User: The target is the sulfurtransferase complex subunit TusB from Acinetobacter.

Target sequence: MSTLFLIQSDFAATPHILNKLQSLYMQDDFIILMGEAVQFITDAFLQTLNKIYLLETDCDTLMNLDIKNIEIIQYQDFAKLCIQHTRCISLK

Starting minibinder: MKEEIIEVLKAFLELAKNGESFDELLIEFHSRYGDSDEISENNLEMILEMIEELAETGLPPEEKAKELEKAIEAVENA

Predicted structure:
């Protein structure tokens, strides 16, 4: 059973929240990174993951970055992910 | 649980169609579904956070409604 994590912390809080995520994350868990937290996409832990989901509205933050482990989603994909996981945890 | 999520999405769709703010309904639903022990209600809380993000976009009300309609269809077909 996999967990869906939503990371939507503000810029100042995000380093602490990523440390908490690392302590909770298990293999095959799903991550959506949203808002100001997207600025931390190059974080060492996040870059070890197979895939991180970002909303299309947040992809401008990544315009000049060559990041291989992201998947851009729309709100309809976000909603589908929410119902496909029995455990959803928001960290903010 | 799928049906409950669709009901929530439809409520915000009506607000978007009327050009109304999401704020009061977001407060009501967070009060109703927050801090539940039930696994499926955590999905509702995350859907509410998705809707909150949509509310903070600069999209016109008709575009917000369009996104909600697409989300409802995606959930119905999943």

All structures and binding effects here are model predictions and should not be taken as experimental findings.

How do the binder substitutions Met1Ser and Ile39Glu together alter recognition of the target?

Model: Predicted recognition improves, and this variant becomes the current lead. Position 1, in a loop, makes no lasting target contact with either residue. On helix 3, Ile39 grazes the target's Arg87, whereas Glu39 grazes Thr86. The binder's Asn43 also loses a hydrogen bond to the target's Cys82 backbone. These contacts don't explain the gain, and neither substitution can be credited alone.

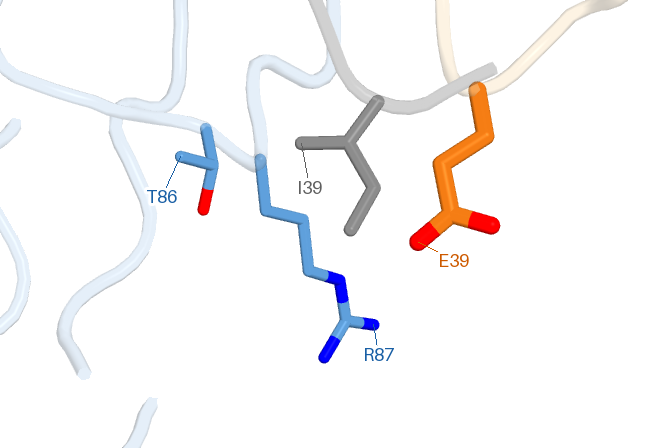
Ile39Glu near Thr86 and Arg87, with the old side chain gray, the new one orange and target residues blue. In every panel, a dashed line is a polar contact in that particular model; some don't hold up in repeat predictions, and the text doesn't count them.

User: Would Met46Ile tighten or loosen the grip on the target?

Model: Loosen it greatly, by prediction, so Met46 stays. From helix 3, methionine reaches the target's Leu4, Leu6, Phe78, Cys82, Cys88, Ile89 and Ser90. Isoleucine loses Leu4 and Ile89, although small contacts appear elsewhere. Its shorter side chain, branched next to the backbone, probably fits this largely hydrophobic patch less well.

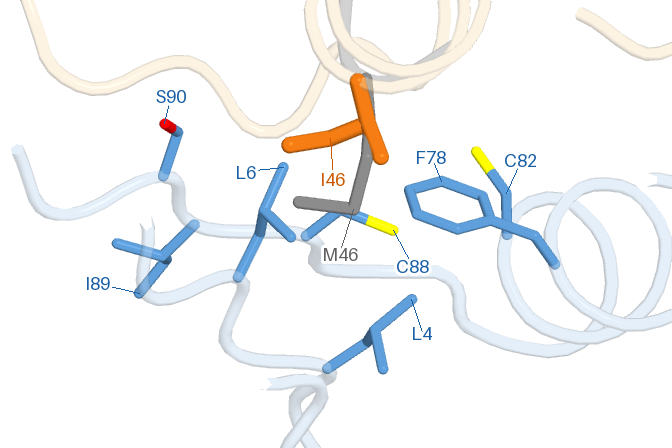
Met46Ile among the target's Leu4, Leu6, Phe78, Cys82, Cys88 and Ile89.

User: Claim: the Met50Gln variant and the current lead bind about equally. True or false?

Model: False; the variant is predicted to bind far worse and is dropped. Met50, on helix 3, rests against the target's Tyr75, Phe78 and Ala79. With glutamine, the complex cannot be modelled reliably. The side chains are similar in length, so the likely problem is a polar amide on a nonpolar surface.

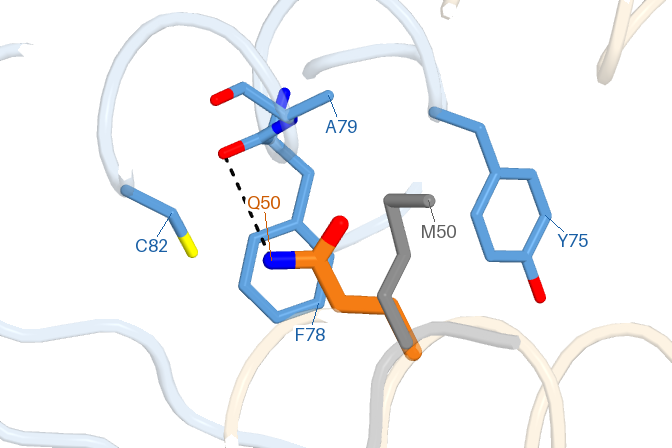
Met50Gln beside the target's Tyr75, Phe78, Ala79 and Cys82.

User: Do Ile47Trp and Glu49Tyr together make this a weaker binder?

Model: Yes, much weaker in the model, and neither is kept. Both lie on helix 3. Trp47 meets the target's Ala79 and Cys82, as isoleucine does. Tyr49 lies against Gln8 and Met34, giving up glutamate's contact with Leu6, hydrogen bond to Gln8 and salt bridge with Lys92. Despite new contacts elsewhere, the binder's Met46 and Met50 lose some packing. The bulky rings may shift the helix, but their effects can't be separated.

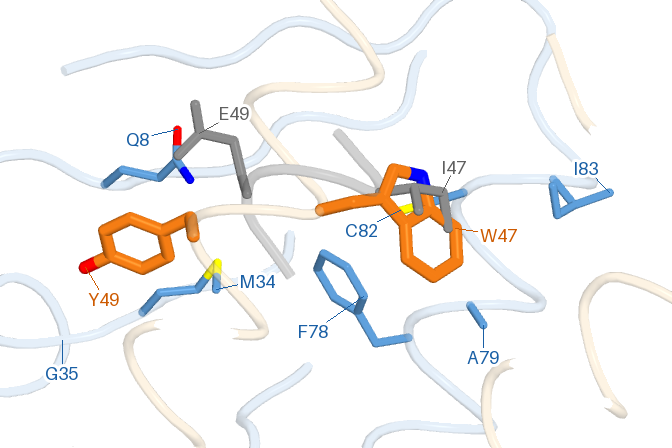
Ile47Trp and Glu49Tyr with the target's Gln8, Met34, Ala79 and Cys82.

User: Any binding benefit from Glu49Asp?

Model: Yes, a predicted benefit, making this the current lead. Aspartate keeps the contact with the target's Leu6 and the salt bridge with Lys92. It now packs against Gln8 and hydrogen-bonds to Ser90 instead. The binder's Asn43 also regains its bond to the Cys82 backbone. A shorter acid plausibly holds the same charge in a better position.

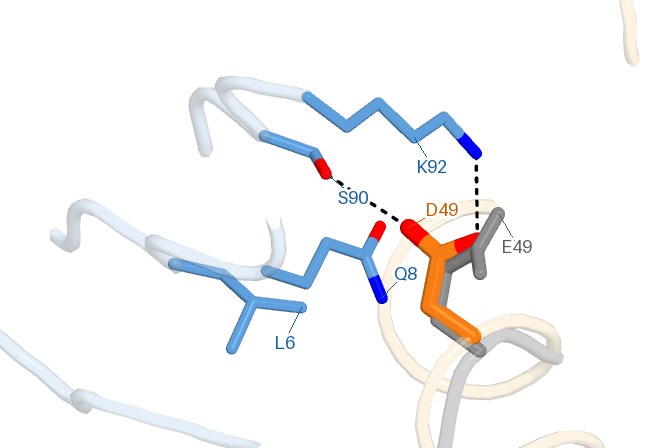
Glu49Asp among the target's Leu6, Gln8, Ser90 and Lys92.

User: With Asp49 in place, how does Met50Gln alter recognition?

Model: Predicted recognition worsens sharply, so Met50 remains. Methionine still covers the target's Tyr75, Phe78 and Ala79, and glutamine again yields no trustworthy model of the complex. The neighbouring aspartate does not seem to ease the need for a hydrophobic side chain here.

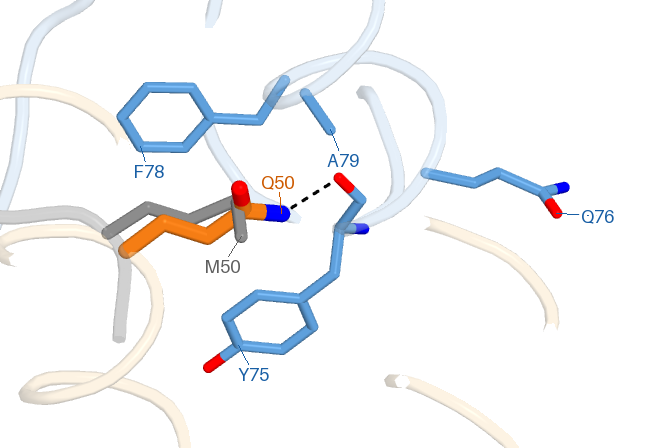
Met50Gln near the target's Tyr75, Gln76, Phe78 and Ala79.

User: Would Glu53Asn tighten or loosen the grip?

Model: The model says tighten, and the variant becomes the current lead. Glu53, on helix 3, touches the target's Met34 and Tyr75 but puts a negative charge close to its Asp58. Asparagine preserves the packing, removes that charge and hydrogen-bonds to Tyr75. The binder's Asp49 also gains a bond to Gln8. Less repulsion and better hydrogen bonding probably both contribute.

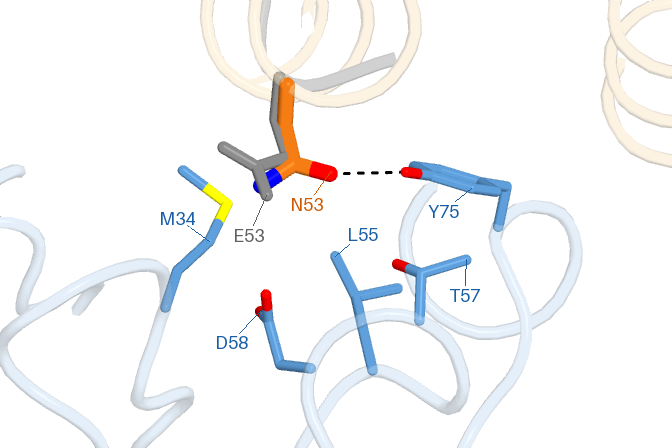
Glu53Asn beside the target's Met34, Asp58 and Tyr75.

User: Claim: a variant with Asn42Ser and Asn53His binds about as well as the current lead. True or false?

Model: False; it is predicted to bind better, and both substitutions carry forward. On helix 3, Asn42 only brushes the target's Cys88, while serine packs against it and hydrogen-bonds to the backbone of Thr86 and Cys88. His53 keeps the Met34 contact and the bond to Tyr75, trades packing on Tyr75 for Leu55, and adds a hydrogen bond to Asp58. Either substitution could account for the gain.

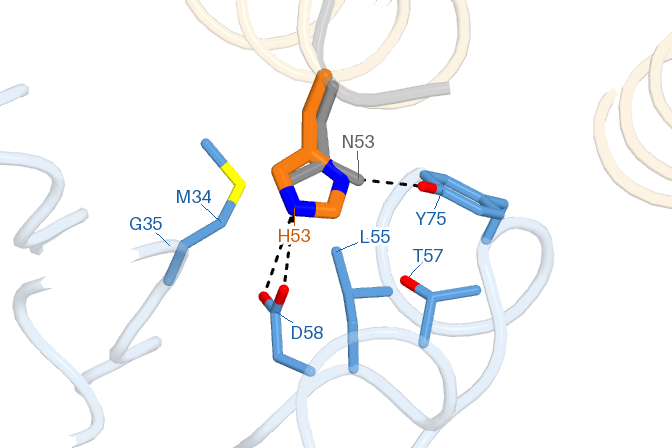
Asn53His among the target's Met34, Leu55, Asp58 and Tyr75.

User: Does reverting with His53Asn, while keeping Ser42, make a weaker binder?

Model: Yes, a weaker one by prediction, so His53 stays. Asparagine still engages the target's Met34 and Tyr75 but loses the Leu55 contact and the bond to Asp58. This isolates a contribution from histidine, whose ring probably spans Asp58 and Tyr75 in a way the shorter amide cannot.

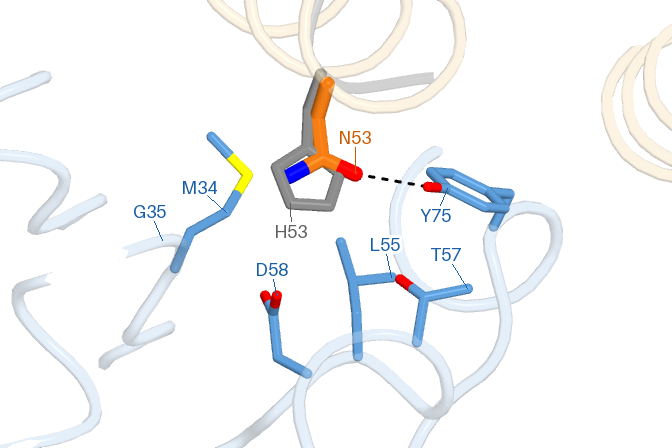
His53Asn with the target's Met34, Leu55, Asp58 and Tyr75.

User: Any binding benefit from Ser40Lys with Met46Leu?

Model: None. The pair is a predicted liability and is set aside. Ser40, on helix 3, has no stable target contact, while lysine skims the target's Cys88 and Ile89. Leu46 retains only Cys82 and Cys88 from methionine's patch. The binder's Asp49 loses Leu6, Ser90 and Lys92, while its Glu41 picks up Cys88, Ser90 and Lys92. This suggests a shifted binder, though neither substitution can be singled out.

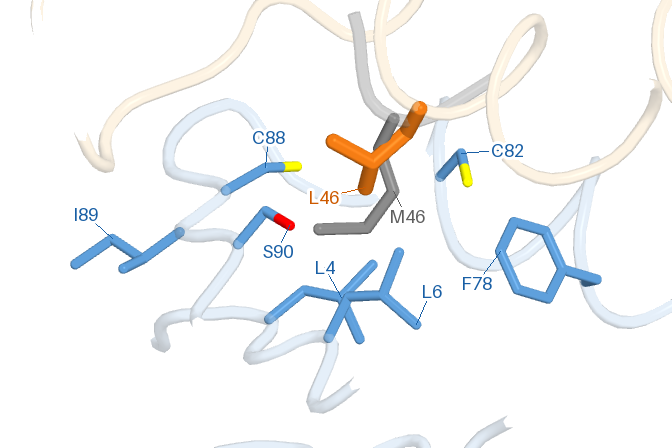
Met46Leu with the target's Leu4, Leu6, Phe78, Cys82, Cys88 and Ile89.

User: How does Ser36Tyr alter the way the binder recognises the target?

Model: Predicted recognition is essentially unchanged, and the current lead stands. Position 36 lies in a binder loop, where neither serine nor tyrosine makes a persistent target contact. The added ring apparently has nothing to bind.

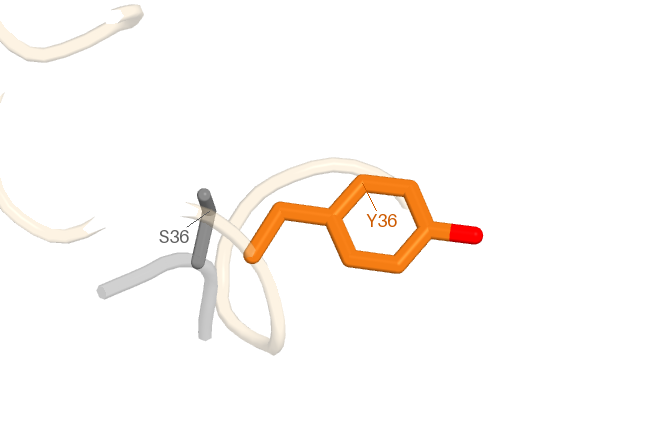
Ser36Tyr, with no target residue close enough to be drawn.

User: Would Met46Leu combined with His53Asn tighten or loosen the grip?

Model: It is expected to loosen it, and neither is adopted. Leu46 reaches the target's Leu4, Leu6, Cys82 and Cys88 but misses Phe78 and Ile89. Asn53 again gives up Leu55 and the Asp58 bond. Since His53Asn alone already lowers predicted binding, this says little about the cost of leucine.

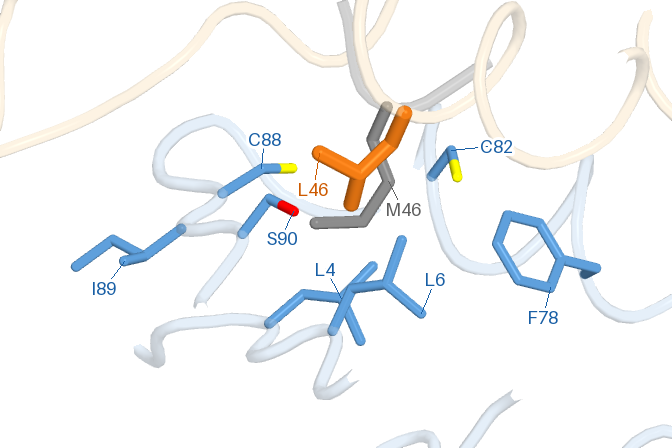
Met46Leu near the target's Leu4, Leu6, Phe78, Cys82, Cys88 and Ile89.

User: Claim: the Ala71Lys variant and the current lead bind about equally. True or false?

Model: False; predicted binding is far worse, and Ala71 is retained. This helix 4 alanine lightly touches the target's Tyr75, Gln76 and Ala79. With lysine, the model finds no dependable binding arrangement. There is probably too little room for a long, charged side chain, so a residue with faint contacts can still matter by being small.

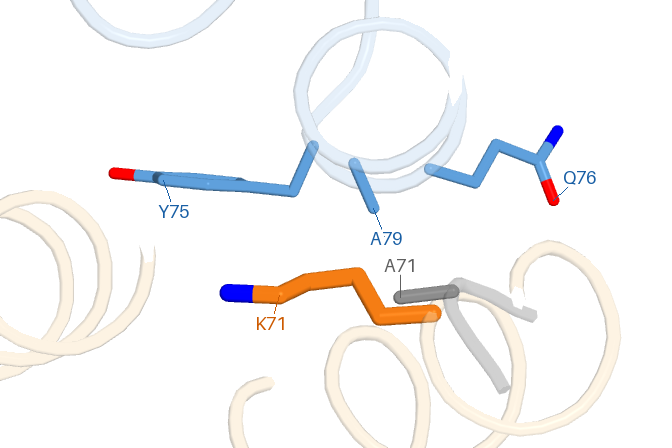
Ala71Lys facing the target's Tyr75, Gln76 and Ala79.

User: Do Asp35Ala and Ser40Lys together make a weaker binder?

Model: Not weaker, just about equivalent in the model, so the current lead is unchanged. Neither loop position 35 nor helix position 40 holds a target contact before or after. Making this part of the binder more positive seems to matter little, and Lys40 does not always bring the shift seen alongside Leu46.

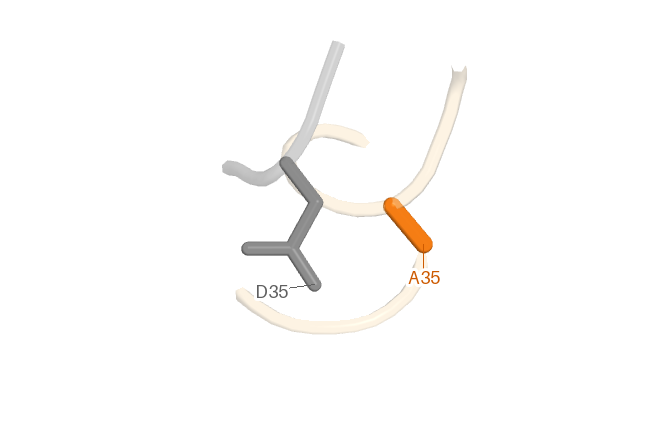
Asp35Ala, with no target residue near enough to show.

User: Any binding benefit from Glu45Val with Met46Leu?

Model: No predicted benefit and no harm, and the pair is not taken up. Position 45, on helix 3, stays clear of the target with either residue. Leu46 contacts the target's Leu4, Leu6, Cys82, Cys88 and Ser90, without methionine's Phe78 and Ile89, while the binder's His53 gains packing on Tyr75. Leucine is therefore tolerated in this combination. Since it also loses contacts, isoleucine's poor showing may owe more to its branching near the backbone.

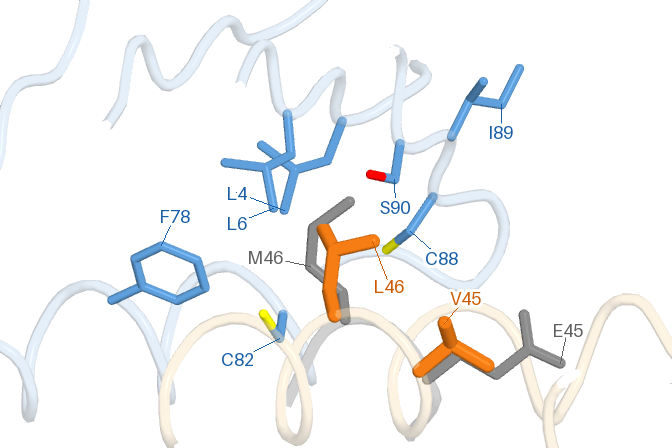
Glu45Val and Met46Leu with the target's Leu4, Leu6, Cys82, Cys88 and Ser90.

User: How do Asp49Ser and His53Phe together alter recognition?

Model: Predicted recognition worsens greatly, and both are discarded. Ser49 keeps only a hydrogen bond to the target's Gln8, losing aspartate's packing, its Ser90 bond and its Lys92 salt bridge. Phe53 spreads over Met34, Gly35, Leu55, Asp58 and Tyr75 but cannot form histidine's hydrogen bonds. Broader packing seemingly fails to replace the polar interactions, though the loss can't be divided between the positions.

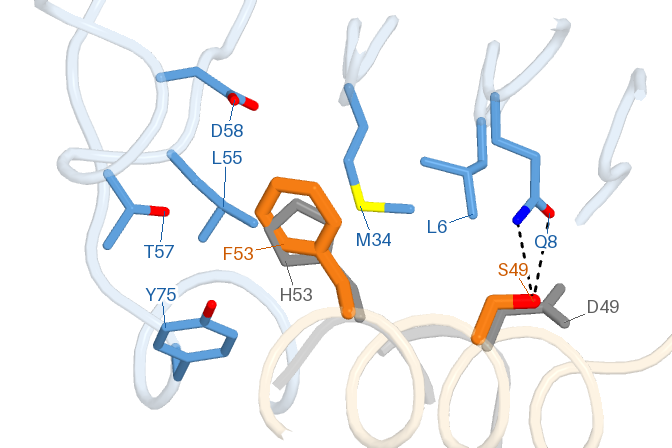
Asp49Ser and His53Phe with the target's Leu6, Gln8, Met34, Leu55, Asp58 and Tyr75.

User: Would Met50Val with Leu54Phe tighten or loosen the grip?

Model: Loosen it considerably, according to the prediction, so the current lead holds. Val50 still touches the target's Tyr75 and Phe78 but exchanges Ala79 for Met34. Phe54, further along helix 3, meets only Tyr75, as leucine does. The binder's Asp49, His53 and Glu67 lose packing on Leu6, Leu55 and Tyr75, respectively. Valine may leave a gap, or the ring may crowd its neighbours.

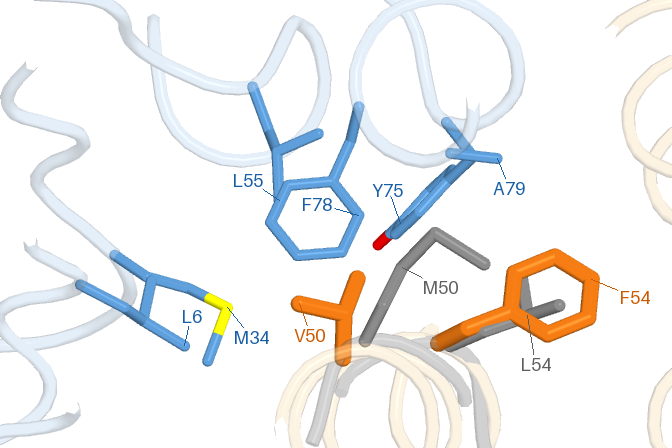
Met50Val and Leu54Phe near the target's Met34, Tyr75, Phe78 and Ala79.

User: Claim: the His53Val variant and the current lead bind about equally. True or false?

Model: False; its computed binding is far worse, and His53 is kept. Valine touches the target's Met34 and Tyr75 but loses Leu55 and the hydrogen bonds to Asp58 and Tyr75. The binder's Asp49 also lets go of Gln8. This site appears to need polar partners that a short hydrophobic side chain cannot provide.

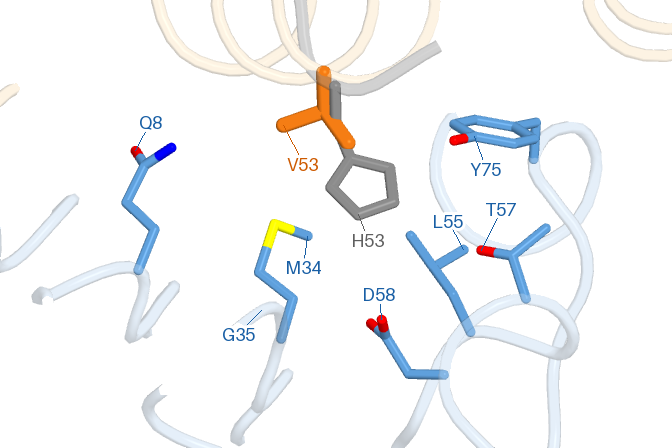
His53Val with the target's Gln8, Met34, Leu55, Asp58 and Tyr75.

User: Which design is best overall, and what does this target want from a binder?

Model: The best design carries Met1Ser, Ile39Glu, Asn42Ser, Glu49Asp and Glu53His. It is predicted to bind far better than the starting minibinder, with a confidently modelled interface.

Final sequence: SKEEIIEVLKAFLELAKNGESFDELLIEFHSRYGDSDEESESNLEMILDMIEHLAETGLPPEEKAKELEKAIEAVENA

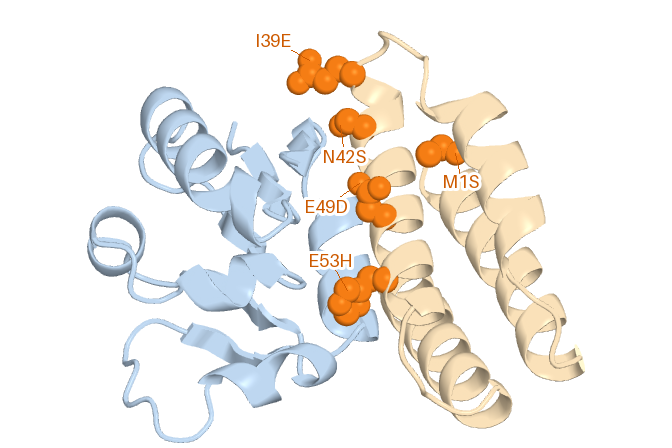
The whole final complex, with the target pale blue, the binder pale orange and side chains that differ from the start as orange spheres.

The predictions favor a hydrophobic centre on binder helix 3. Long, flexible methionines suit position 46, against the target's Leu4, Leu6, Phe78 and Cys82, and position 50, against Tyr75, Phe78 and Ala79. Leucine at 46 is at best equivalent. The binder's Ile47 and Leu54 flank this centre, while Ile5 and helix 4 add packing on the target helix running from Tyr75 to Ile83.

Around that centre, they favor well-matched polar groups: a short acid at 49 for the target's Ser90 and Lys92, and histidine at 53 for Asp58 and Tyr75. Ser42 bonds to the target backbone, although its separate benefit is unestablished.

They disfavor isoleucine at 46, glutamine at 50, an acid or valine at 53, and lysine in place of the small Ala71. Aromatic substitutions at 47, 49, 53 and 54, other than His53, also fare badly, but are seen only in pairs. Binder positions 35, 36 and 45 lie off the interface and show no sign of a predicted binding gain.